The target is the GlcG protein, or possibly a single domain of it, and the binder is a nanobody.

Target sequence: MKGLTLERADRLASHALAEGGRRGFAPLAVAVLDAGGNTIVAKRGDGAGHLRIAIAEGKAWGALGLGLNTRDIVALSHQIPQFVAALAATSGGRVLPSPGGLILREGEEVLGAIGLSGDTGDNDEICAHAALEAEGLTPLPARF

Starting nanobody: EVQLVESGGGLVQAGGSLRLSCVASGITIGRNIMAWYRQPPGNERDWVATIYRGVRVEADSVKGRFTVSRDNAKNTLYLQMNSLEPEDTATYYCWDIWEDIWGQGTLVTVSS

Here is the predicted structure of the unmutated complex.
């Protein structure tokens, strides 16, 4: 099998939102993208602000584009902030140095990415990890 | 073994030009985020330039004078340095951000 089905992406998205609810986080939005950077599913939890889908998509998209989870993009922004700023400008704001975007792997194969937005970046990331765990997926390892 | 090896440094007169090379072995750098840093004598390493795919960004202190580029066929990162000033005197390092690997550095000395 060679990619993320709609069915699996939908479960990932639902697991992420459910974890946020379980933990009492602010309302979240989630996006799950295939390895080519195309959105498979996006969900906006009740009460999540209207920008949250775009931010969630940007976290996942930017992570795939750079080959770095967004926490690593944060680390990069501290080391070479001008480069990260240029990437954000070039991408129309879709390279986001804020945790909550994870590249999804099954074994060593990249299947796509998930992005979360709505609470702090740390809390968004917690929900992303919970979704991966529920589906037996692993994130790309940290680089920094 | 993965290595980055810088070359092309040397003594140059102010106003002159140099082209630094960073040759990678054991990895393919064409898709990686690559950077040049420099360490002036007695100071910390400073960011000079970064390249990723078609996006190139140079530090304000060298903008318009330095250009980062790479040749994927030769697996080599370049730094073209024009209009050199004595303040550009430093050891120059390349960094493969993806692999978190630094080269050994090449010394550039700009005399007035």
């Amino acid at each position: 099998m060679k990619g993320l089905t709609l069915e699996r992406a939908d479960r990932l998205a639902s697991h992420a939102l459910a974890e946020g609810g379980r933990r009492g986080f602010a309302p979240l939005a989630v996006a799950v993208l295939d390895a080519g950077g195309n959105t498979i599913v996006a969900k906006r939890g009740d009460g999540a602000g209207h920008l949250r889908i775009a931010i969630a998509e940007g976290k996942a998209w930017g992570a795939l584009g750079l080959g770095l989870n967004t926490r690593d993009i944060v680390a990069l922004s501290h080391q070479i902030p001008q480069f990260v700023a240029a990437l954000a400008a070039t991408s129309g704001g879709r390279v986001l140095p804020s945790p909550g975007g994870l590249i999804l792997r099954e074994g060593e194969e990249v299947l796509g990415a998930i992005g979360l937005s709505g609470d702090t970046g740390d809390n968004d990331e917690i929900c992303a990890h919970a979704a991966l765990e529920a589906e037996g997926l692993t994130p790309l390892p940290a680089r920094f | 073994e993965v290595q980055l090896v810088e070359s092309g440094g040397g003594l140059v007169q102010a106003g002159g030009s140099l082209r630094l090379s960073c040759v990678a072995s054991g990895i393919t750098i064409g898709r990686n985020i690559m950077a040049w840093y420099r360490q002036p004598p007695g100071n910390e390493r400073d960011w000079v330039a970064t390249i990723y795919r078609g996006v190139r960004v140079e530090a304000d202190s060298v903008k318009g004078r330095f250009t980062v580029s790479r040749d994927n066929a030769k697996n080599t990162l370049y730094l073209q340095m024009n209009s050199l000033e004595p303040e550009d005197t430093a050891t120059y390092y390349c960094w493969d951000i993806w692999e978190d690997i630094w080269g050994q550095g090449t010394l550039v000395t700009v005399s007035s």

The site is largely helical. On the target, Leu66, Leu76, Ile80, Phe83 and Leu87 offer a hydrophobic surface alongside polar Gln79 and Gln82, while loops contribute Leu68, Arg143 and Phe144. Numbering runs sequentially along each chain and follows no antibody scheme. Every structure here is a prediction, and every outcome is computed from such models rather than measured. Each mutant is made by editing the best nanobody so far, called the incumbent.

Problem. In the binder's CDR1, Ile33 rests against target Phe83. What comes of Ile33Met, which makes the side chain longer and more flexible?

Solution. The mutant ties with the incumbent in silico and is not kept. Met33 still meets Phe83 and also reaches target Leu76, but the added contact brings no evident benefit.

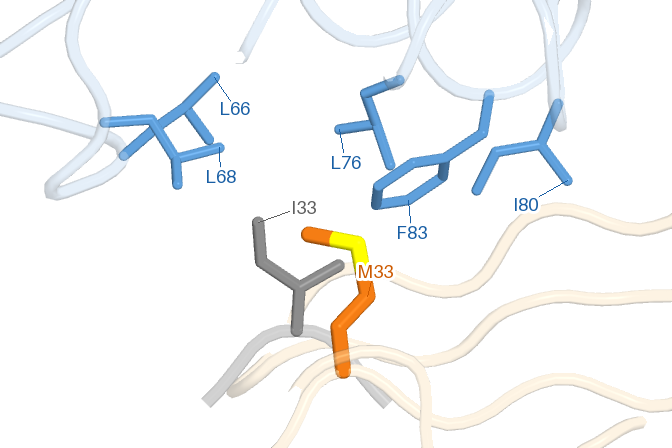
Ile33Met near Leu76 and Phe83, with the old side chain in gray, the new one in orange and target residues in blue. Dashes in these pictures mark polar contacts in a single prediction; the text follows the consensus of the predictions, so the two can differ.

Problem. Tyr52 in CDR2 lies against target Gly65, Leu66 and Phe83 and hydrogen-bonds to the Gly65 backbone. How does Tyr52Asp fare?

Solution. It underperforms in silico, and no reliable pose emerges. A short, charged side chain is probably a poor substitute for a ring among these nonpolar neighbours.

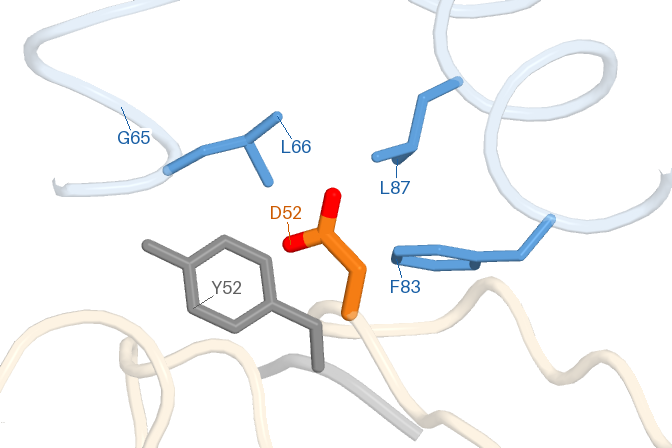
Tyr52Asp beside target Gly65, Leu66, Phe83 and Leu87.

Problem. Tyr52Ser replaces that same ring, while Ile97Gly removes a CDR3 side chain that touches target Leu76 and Phe144. What do they do together?

Solution. The pair underperforms the incumbent in silico, leaving the binder's placement uncertain. Both edits strip away nonpolar surface, a plausible cause, though this mutant cannot separate their effects.

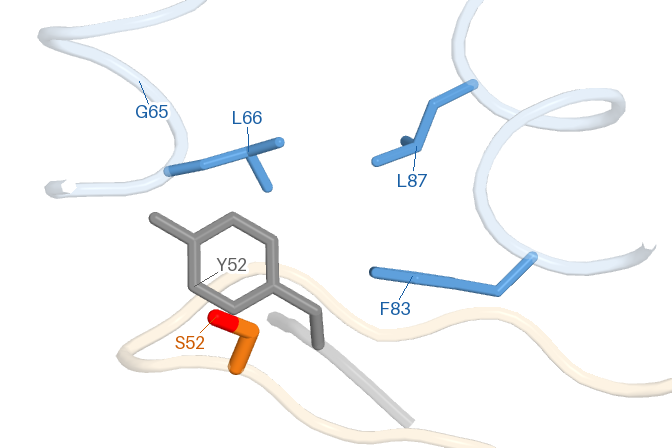
Tyr52Ser with target Gly65, Leu66 and Phe83.

Problem. Val57 in CDR2 contacts target Gln82 and Phe83. Does the extra carbon of Val57Ile matter?

Solution. In silico the two designs are about level, so valine stays. Ile57 keeps Phe83 and trades Gln82 for target Ala86 and Leu87, while binder Trp98 picks up target Phe144. Either branched side chain seems to fit.

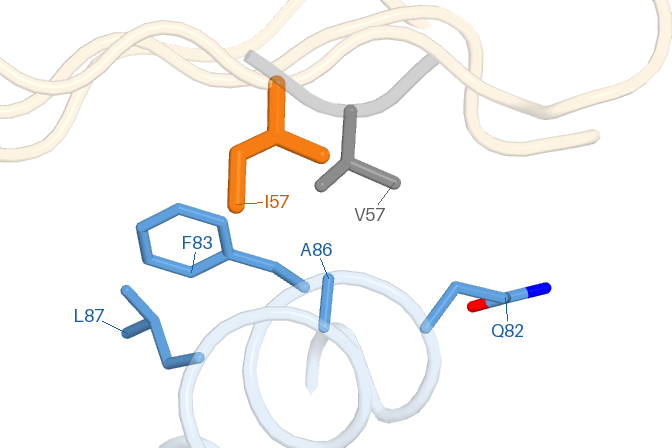
Val57Ile among target Gln82, Phe83, Ala86 and Leu87.

Problem. What happens when Ile97Gly is made alone, taking away the side chain that meets target Leu76 and Phe144?

Solution. This mutant underperforms in silico and cannot be placed with confidence. Glycine probably costs hydrophobic packing and loosens CDR3. Since this edit is harmful by itself, the earlier pair says little about Ser52.

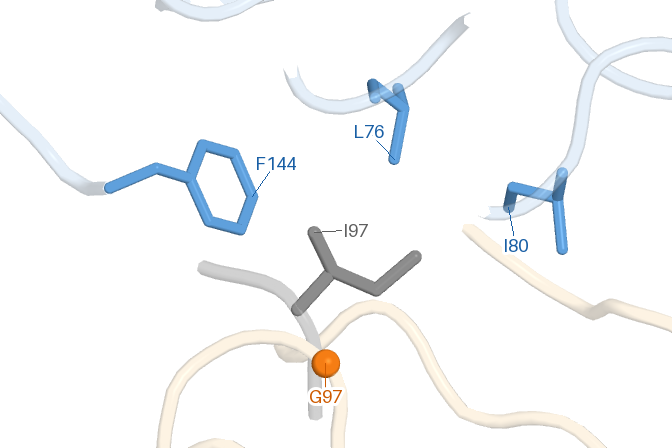
Ile97Gly near target Leu76, Ile80 and Phe144.

Problem. Arg53 in CDR2 only grazes target Gly65, and Ile97 sits against target Leu76 and Phe144. How do two aromatic edits, Arg53Tyr and Ile97Trp, work out?

Solution. Together they underperform in silico, with no dependable pose. Tryptophan may be too bulky for the space isoleucine fills, but Tyr53 could share the blame.

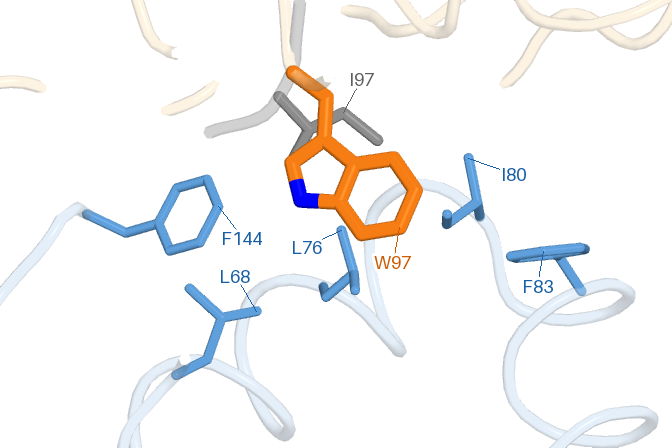
Ile97Trp with target Leu68, Leu76, Ile80 and Phe144.

Problem. Tyr52Phe removes the hydroxyl from the residue bonded to the target's Gly65 backbone, and Ile97Val shortens the side chain touching target Leu76 and Phe144. What is the result?

Solution. The mutant roughly matches the incumbent in silico, and neither edit is kept. Phe52 retains target Leu66 and Phe83 but loses Gly65, and Val97 retains only Phe144. The hydrogen bond to Gly65 therefore looks dispensable, at least in this pairing.

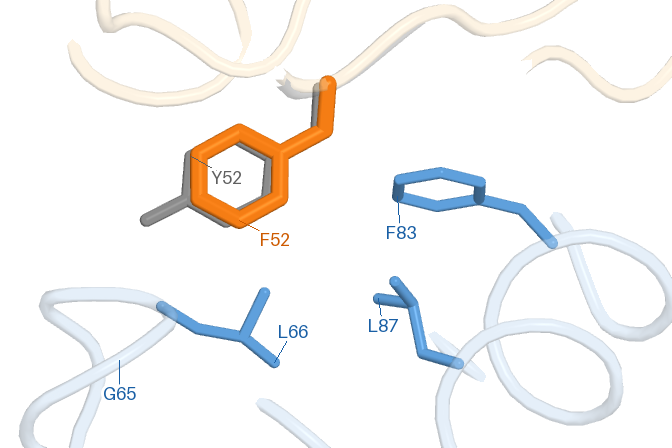
Tyr52Phe beside target Gly65, Leu66 and Phe83.

Problem. In CDR2, Thr50 leans on target Ile80 and Phe83, while Arg53 brushes target Gly65. Where do Thr50Asn and Arg53Ser leave the design?

Solution. It underperforms in silico, and the modelled pose is too uncertain to read. An amide may be too polar beside Ile80 and Phe83, although neither edit is tested alone.

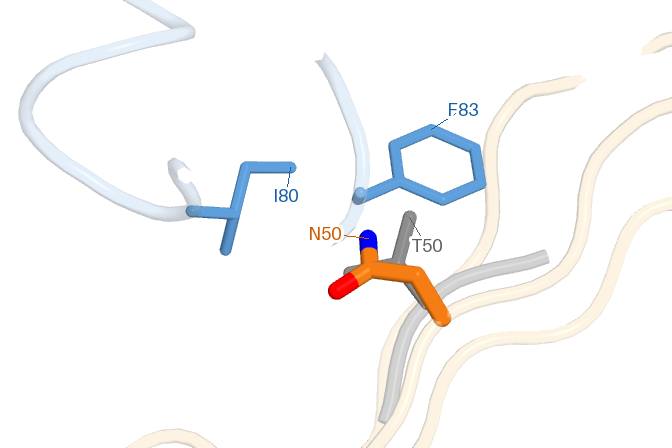
Thr50Asn next to target Ile80 and Phe83.

Problem. Tyr52Ile puts a branched aliphatic group in place of the ring that meets target Gly65, Leu66 and Phe83. How does it compare?

Solution. The mutant outperforms the incumbent in silico and takes its place. The pose shifts, and Ile52 touches only Phe83. Binder Tyr37 now hydrogen-bonds to the side chain of target Gln79 instead of its backbone, and binder Thr50 bonds to Gln79 too. Framework Trp47 moves from target Ile80 and Gln82 onto that same glutamine. A smaller hydrophobe at position 52 may let the whole binding face settle differently.

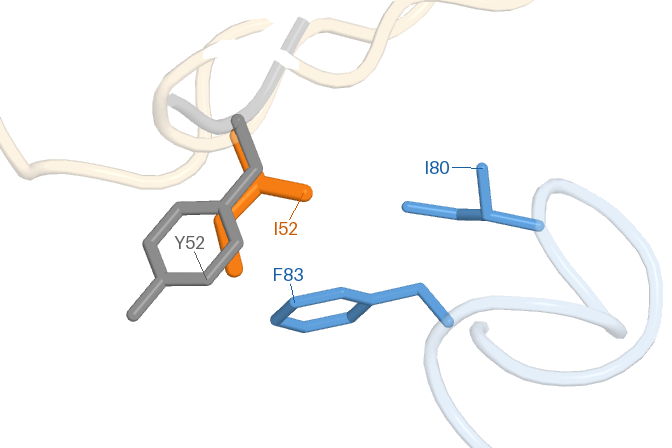
Tyr52Ile with target Ile80 and Phe83, the old binder superimposed on the new pose.

Problem. With Ile52 carried forward, binder Ile97 lies against target Arg143 and Phe144, and its backbone hydrogen-bonds to Arg143. What does Ile97Trp do by itself here?

Solution. It underperforms in silico and yields no trustworthy pose. This time tryptophan alone is responsible, which supports the idea that a large ring fits poorly at this position.

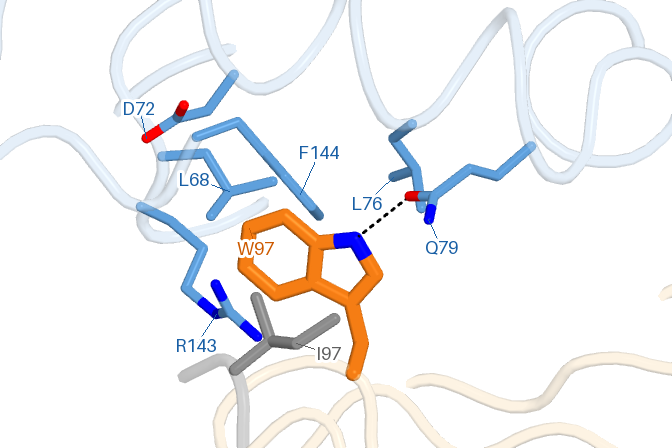
Ile97Trp among target Leu76, Gln79, Arg143 and Phe144.

Problem. Methionine is close to isoleucine in size but unbranched. How does Ile97Met serve at the contact with target Arg143 and Phe144?

Solution. The mutant underperforms the incumbent in silico. It adopts a different pose, in which Met97 touches target Leu76, Gln79 and Phe144 and lacks the backbone bond to Arg143. Compact, branched shape appears to matter here as well as hydrophobicity.

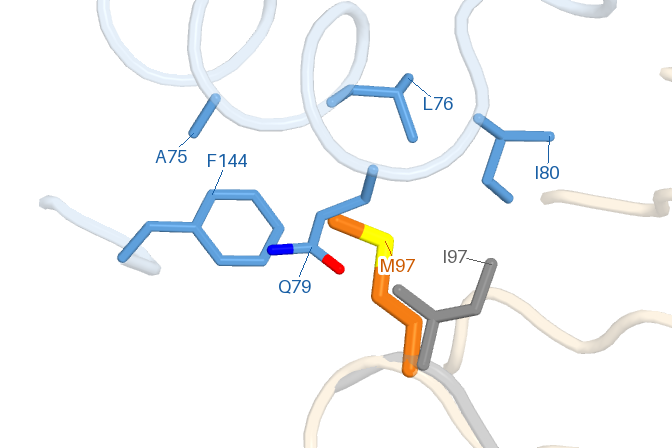
Ile97Met with target Leu76, Gln79 and Phe144, the old binder overlaid on the new pose.

Problem. Binder Ile52 rests on target Phe83. What follows when Ile52Leu moves its branch point outward?

Solution. The result in silico is about even, and Ile52 remains. Leu52 touches target Leu66 as well as Phe83, in a different pose. This position seems to accept either medium-sized aliphatic side chain.

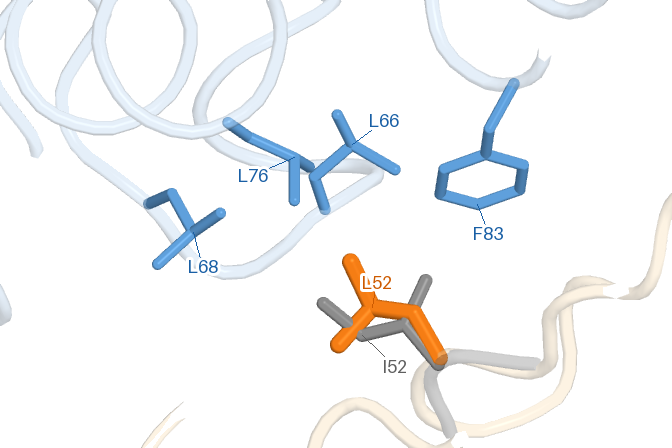
Ile52Leu near target Leu66 and Phe83, the old binder aligned to the new pose.

Problem. Trp98 in CDR3 lies on target Leu66 and hydrogen-bonds to that residue's backbone, while its own backbone bonds to target Arg143. What is the effect of Trp98Asn?

Solution. By a wide margin, the mutant outperforms the incumbent in silico, and Asn98 is carried forward. It preserves the hydrogen bonds while giving up the packing on Leu66, and binder Ile33 gains contact with target Leu68. A small amide can donate a hydrogen bond just as the indole does, so the gain may come from keeping that interaction with less crowding.

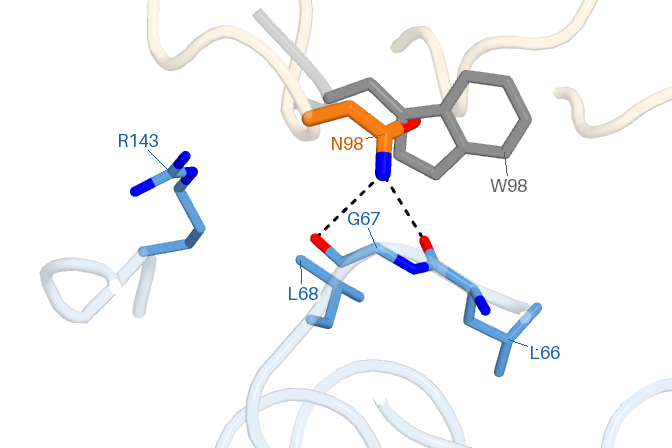
Trp98Asn with target Leu66, Gly67, Leu68 and Arg143.

Problem. Next to Asn98, binder Ile97 still contacts target Arg143 and Phe144 and keeps its backbone bond to Arg143. How does the design respond to Ile97Arg?

Solution. It underperforms severely in silico, with no convincing placement on the target. A long, positive side chain probably sacrifices the compact hydrophobic fit and may also repel Arg143.

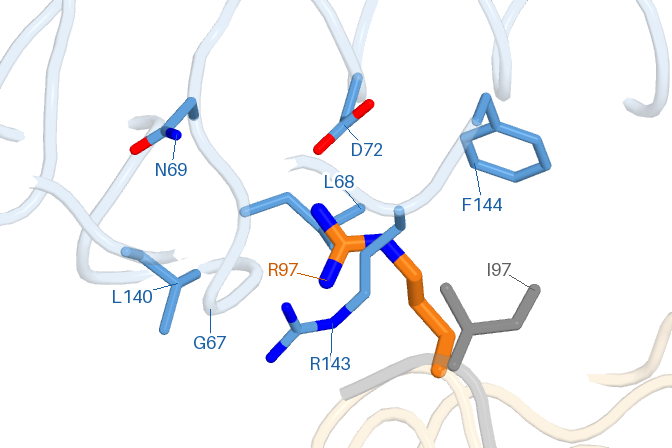
Ile97Arg laid onto the incumbent's pose, near target Asp72, Arg143 and Phe144.

Problem. Ile33 in CDR1 now touches target Leu68 and Leu76. What does Ile33Tyr, with its ring and hydroxyl, bring?

Solution. In silico this mutant underperforms the incumbent by a long way. Tyr33 meets target Leu66 and Leu68 and hydrogen-bonds to the Leu66 backbone, and binder Ile52 gains Leu76. However, binder Asn98 loses its own bond to Leu66. Tyrosine may be displacing a better-placed partner, so a new hydrogen bond need not be a net gain.

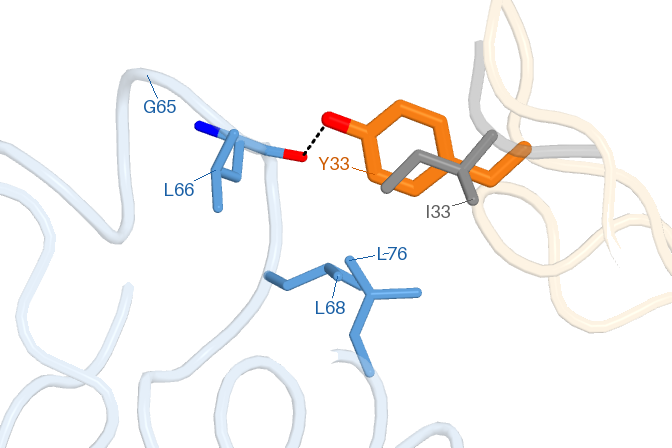
Ile33Tyr among target Gly65, Leu66, Leu68 and Leu76.

Problem. Gly30 in CDR1 makes no consistent contact with the target. Does Gly30Ser alter anything?

Solution. Performance in silico is essentially unchanged, so glycine stays. Ser30 finds no regular partner either, which probably explains the indifference.

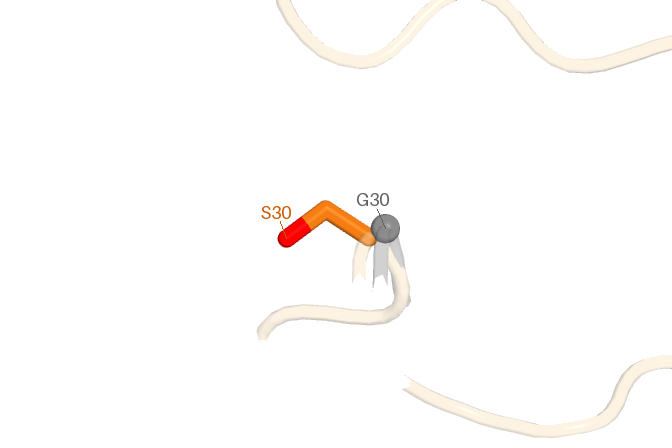
Gly30Ser, with no target residue near enough to draw.

Problem. Thr50 in CDR2 hydrogen-bonds to target Gln79, and Glu99 in CDR3 only skims target Arg143. What happens with Thr50Ala and Glu99Ser together?

Solution. The pair outperforms the incumbent in silico, and both edits are kept. The pose shifts, bringing Ala50 against target Phe83, while Ser99 has no lasting contact. Binder Ile33 exchanges target Leu76 for Leu66 and Phe83. Binder Tyr37 and Trp47 let go of Gln79, and Trp47 returns to target Ile80. Trading polar contacts for hydrophobic packing may explain the gain, but neither edit can be credited alone.

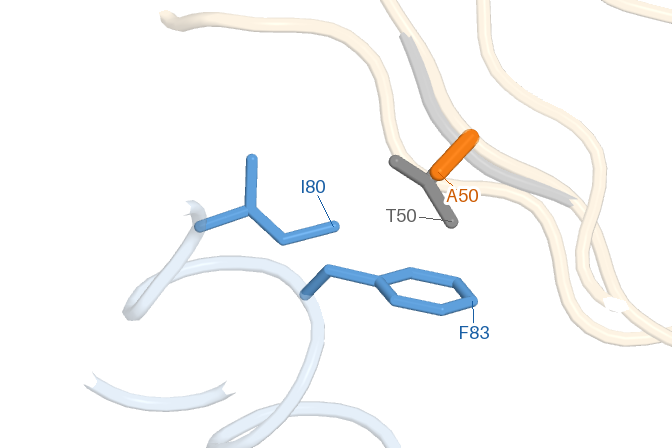
Thr50Ala with target Ile80 and Phe83, the old binder superimposed on the new pose.

The best design overall carries Thr50Ala, Tyr52Ile, Trp98Asn and Glu99Ser. It far outperforms the starting nanobody in silico, and its interface is predicted with confidence.

Final nanobody: EVQLVESGGGLVQAGGSLRLSCVASGITIGRNIMAWYRQPPGNERDWVAAIIRGVRVEADSVKGRFTVSRDNAKNTLYLQMNSLEPEDTATYYCWDINSDIWGQGTLVTVSS

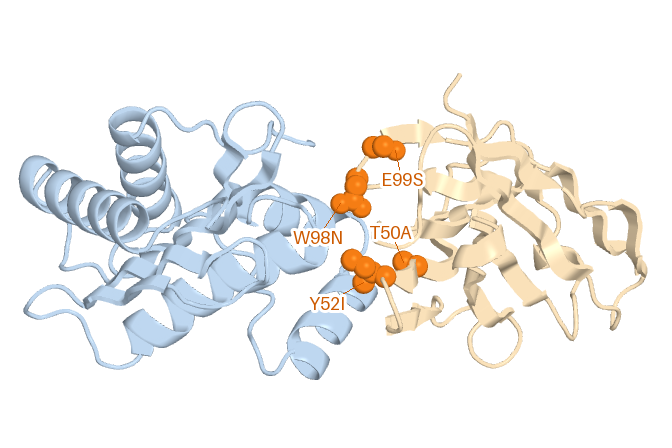
The whole final complex, with the target in pale blue, the binder in pale orange and the side chains that differ from the start as orange spheres.

For this target, the predictions favor a binder that covers the surface around Phe83 with modestly sized hydrophobic side chains. Binder Ile33, Ala50, Ile52 and Val57 all meet that ring, while Val55 covers target Leu87 and framework Trp47 covers target Ile80 and Gln82. Position 52 does best with isoleucine or leucine. In the starting design, position 33 also tolerates methionine and position 57 isoleucine. Alanine at 50 is supported only in company with serine at 99.

In CDR3, the predictions favor a compact, branched hydrophobe at 97 and a small hydrogen-bond donor at 98. In the final model, Ile97 rests on target Leu76 and bonds through its backbone to target Arg143, which also forms a salt bridge with the binder's unedited Asp100. Asn98 bonds to the backbone of target Leu66 and Gly67.

The choices to avoid, on these predictions, are aspartate at binder position 52, tyrosine at 33, asparagine at 50 paired with serine at 53, and glycine, methionine, tryptophan or arginine at 97. Well-fitting side chains appear to count for more in predicted binding than extra bulk or extra contacts.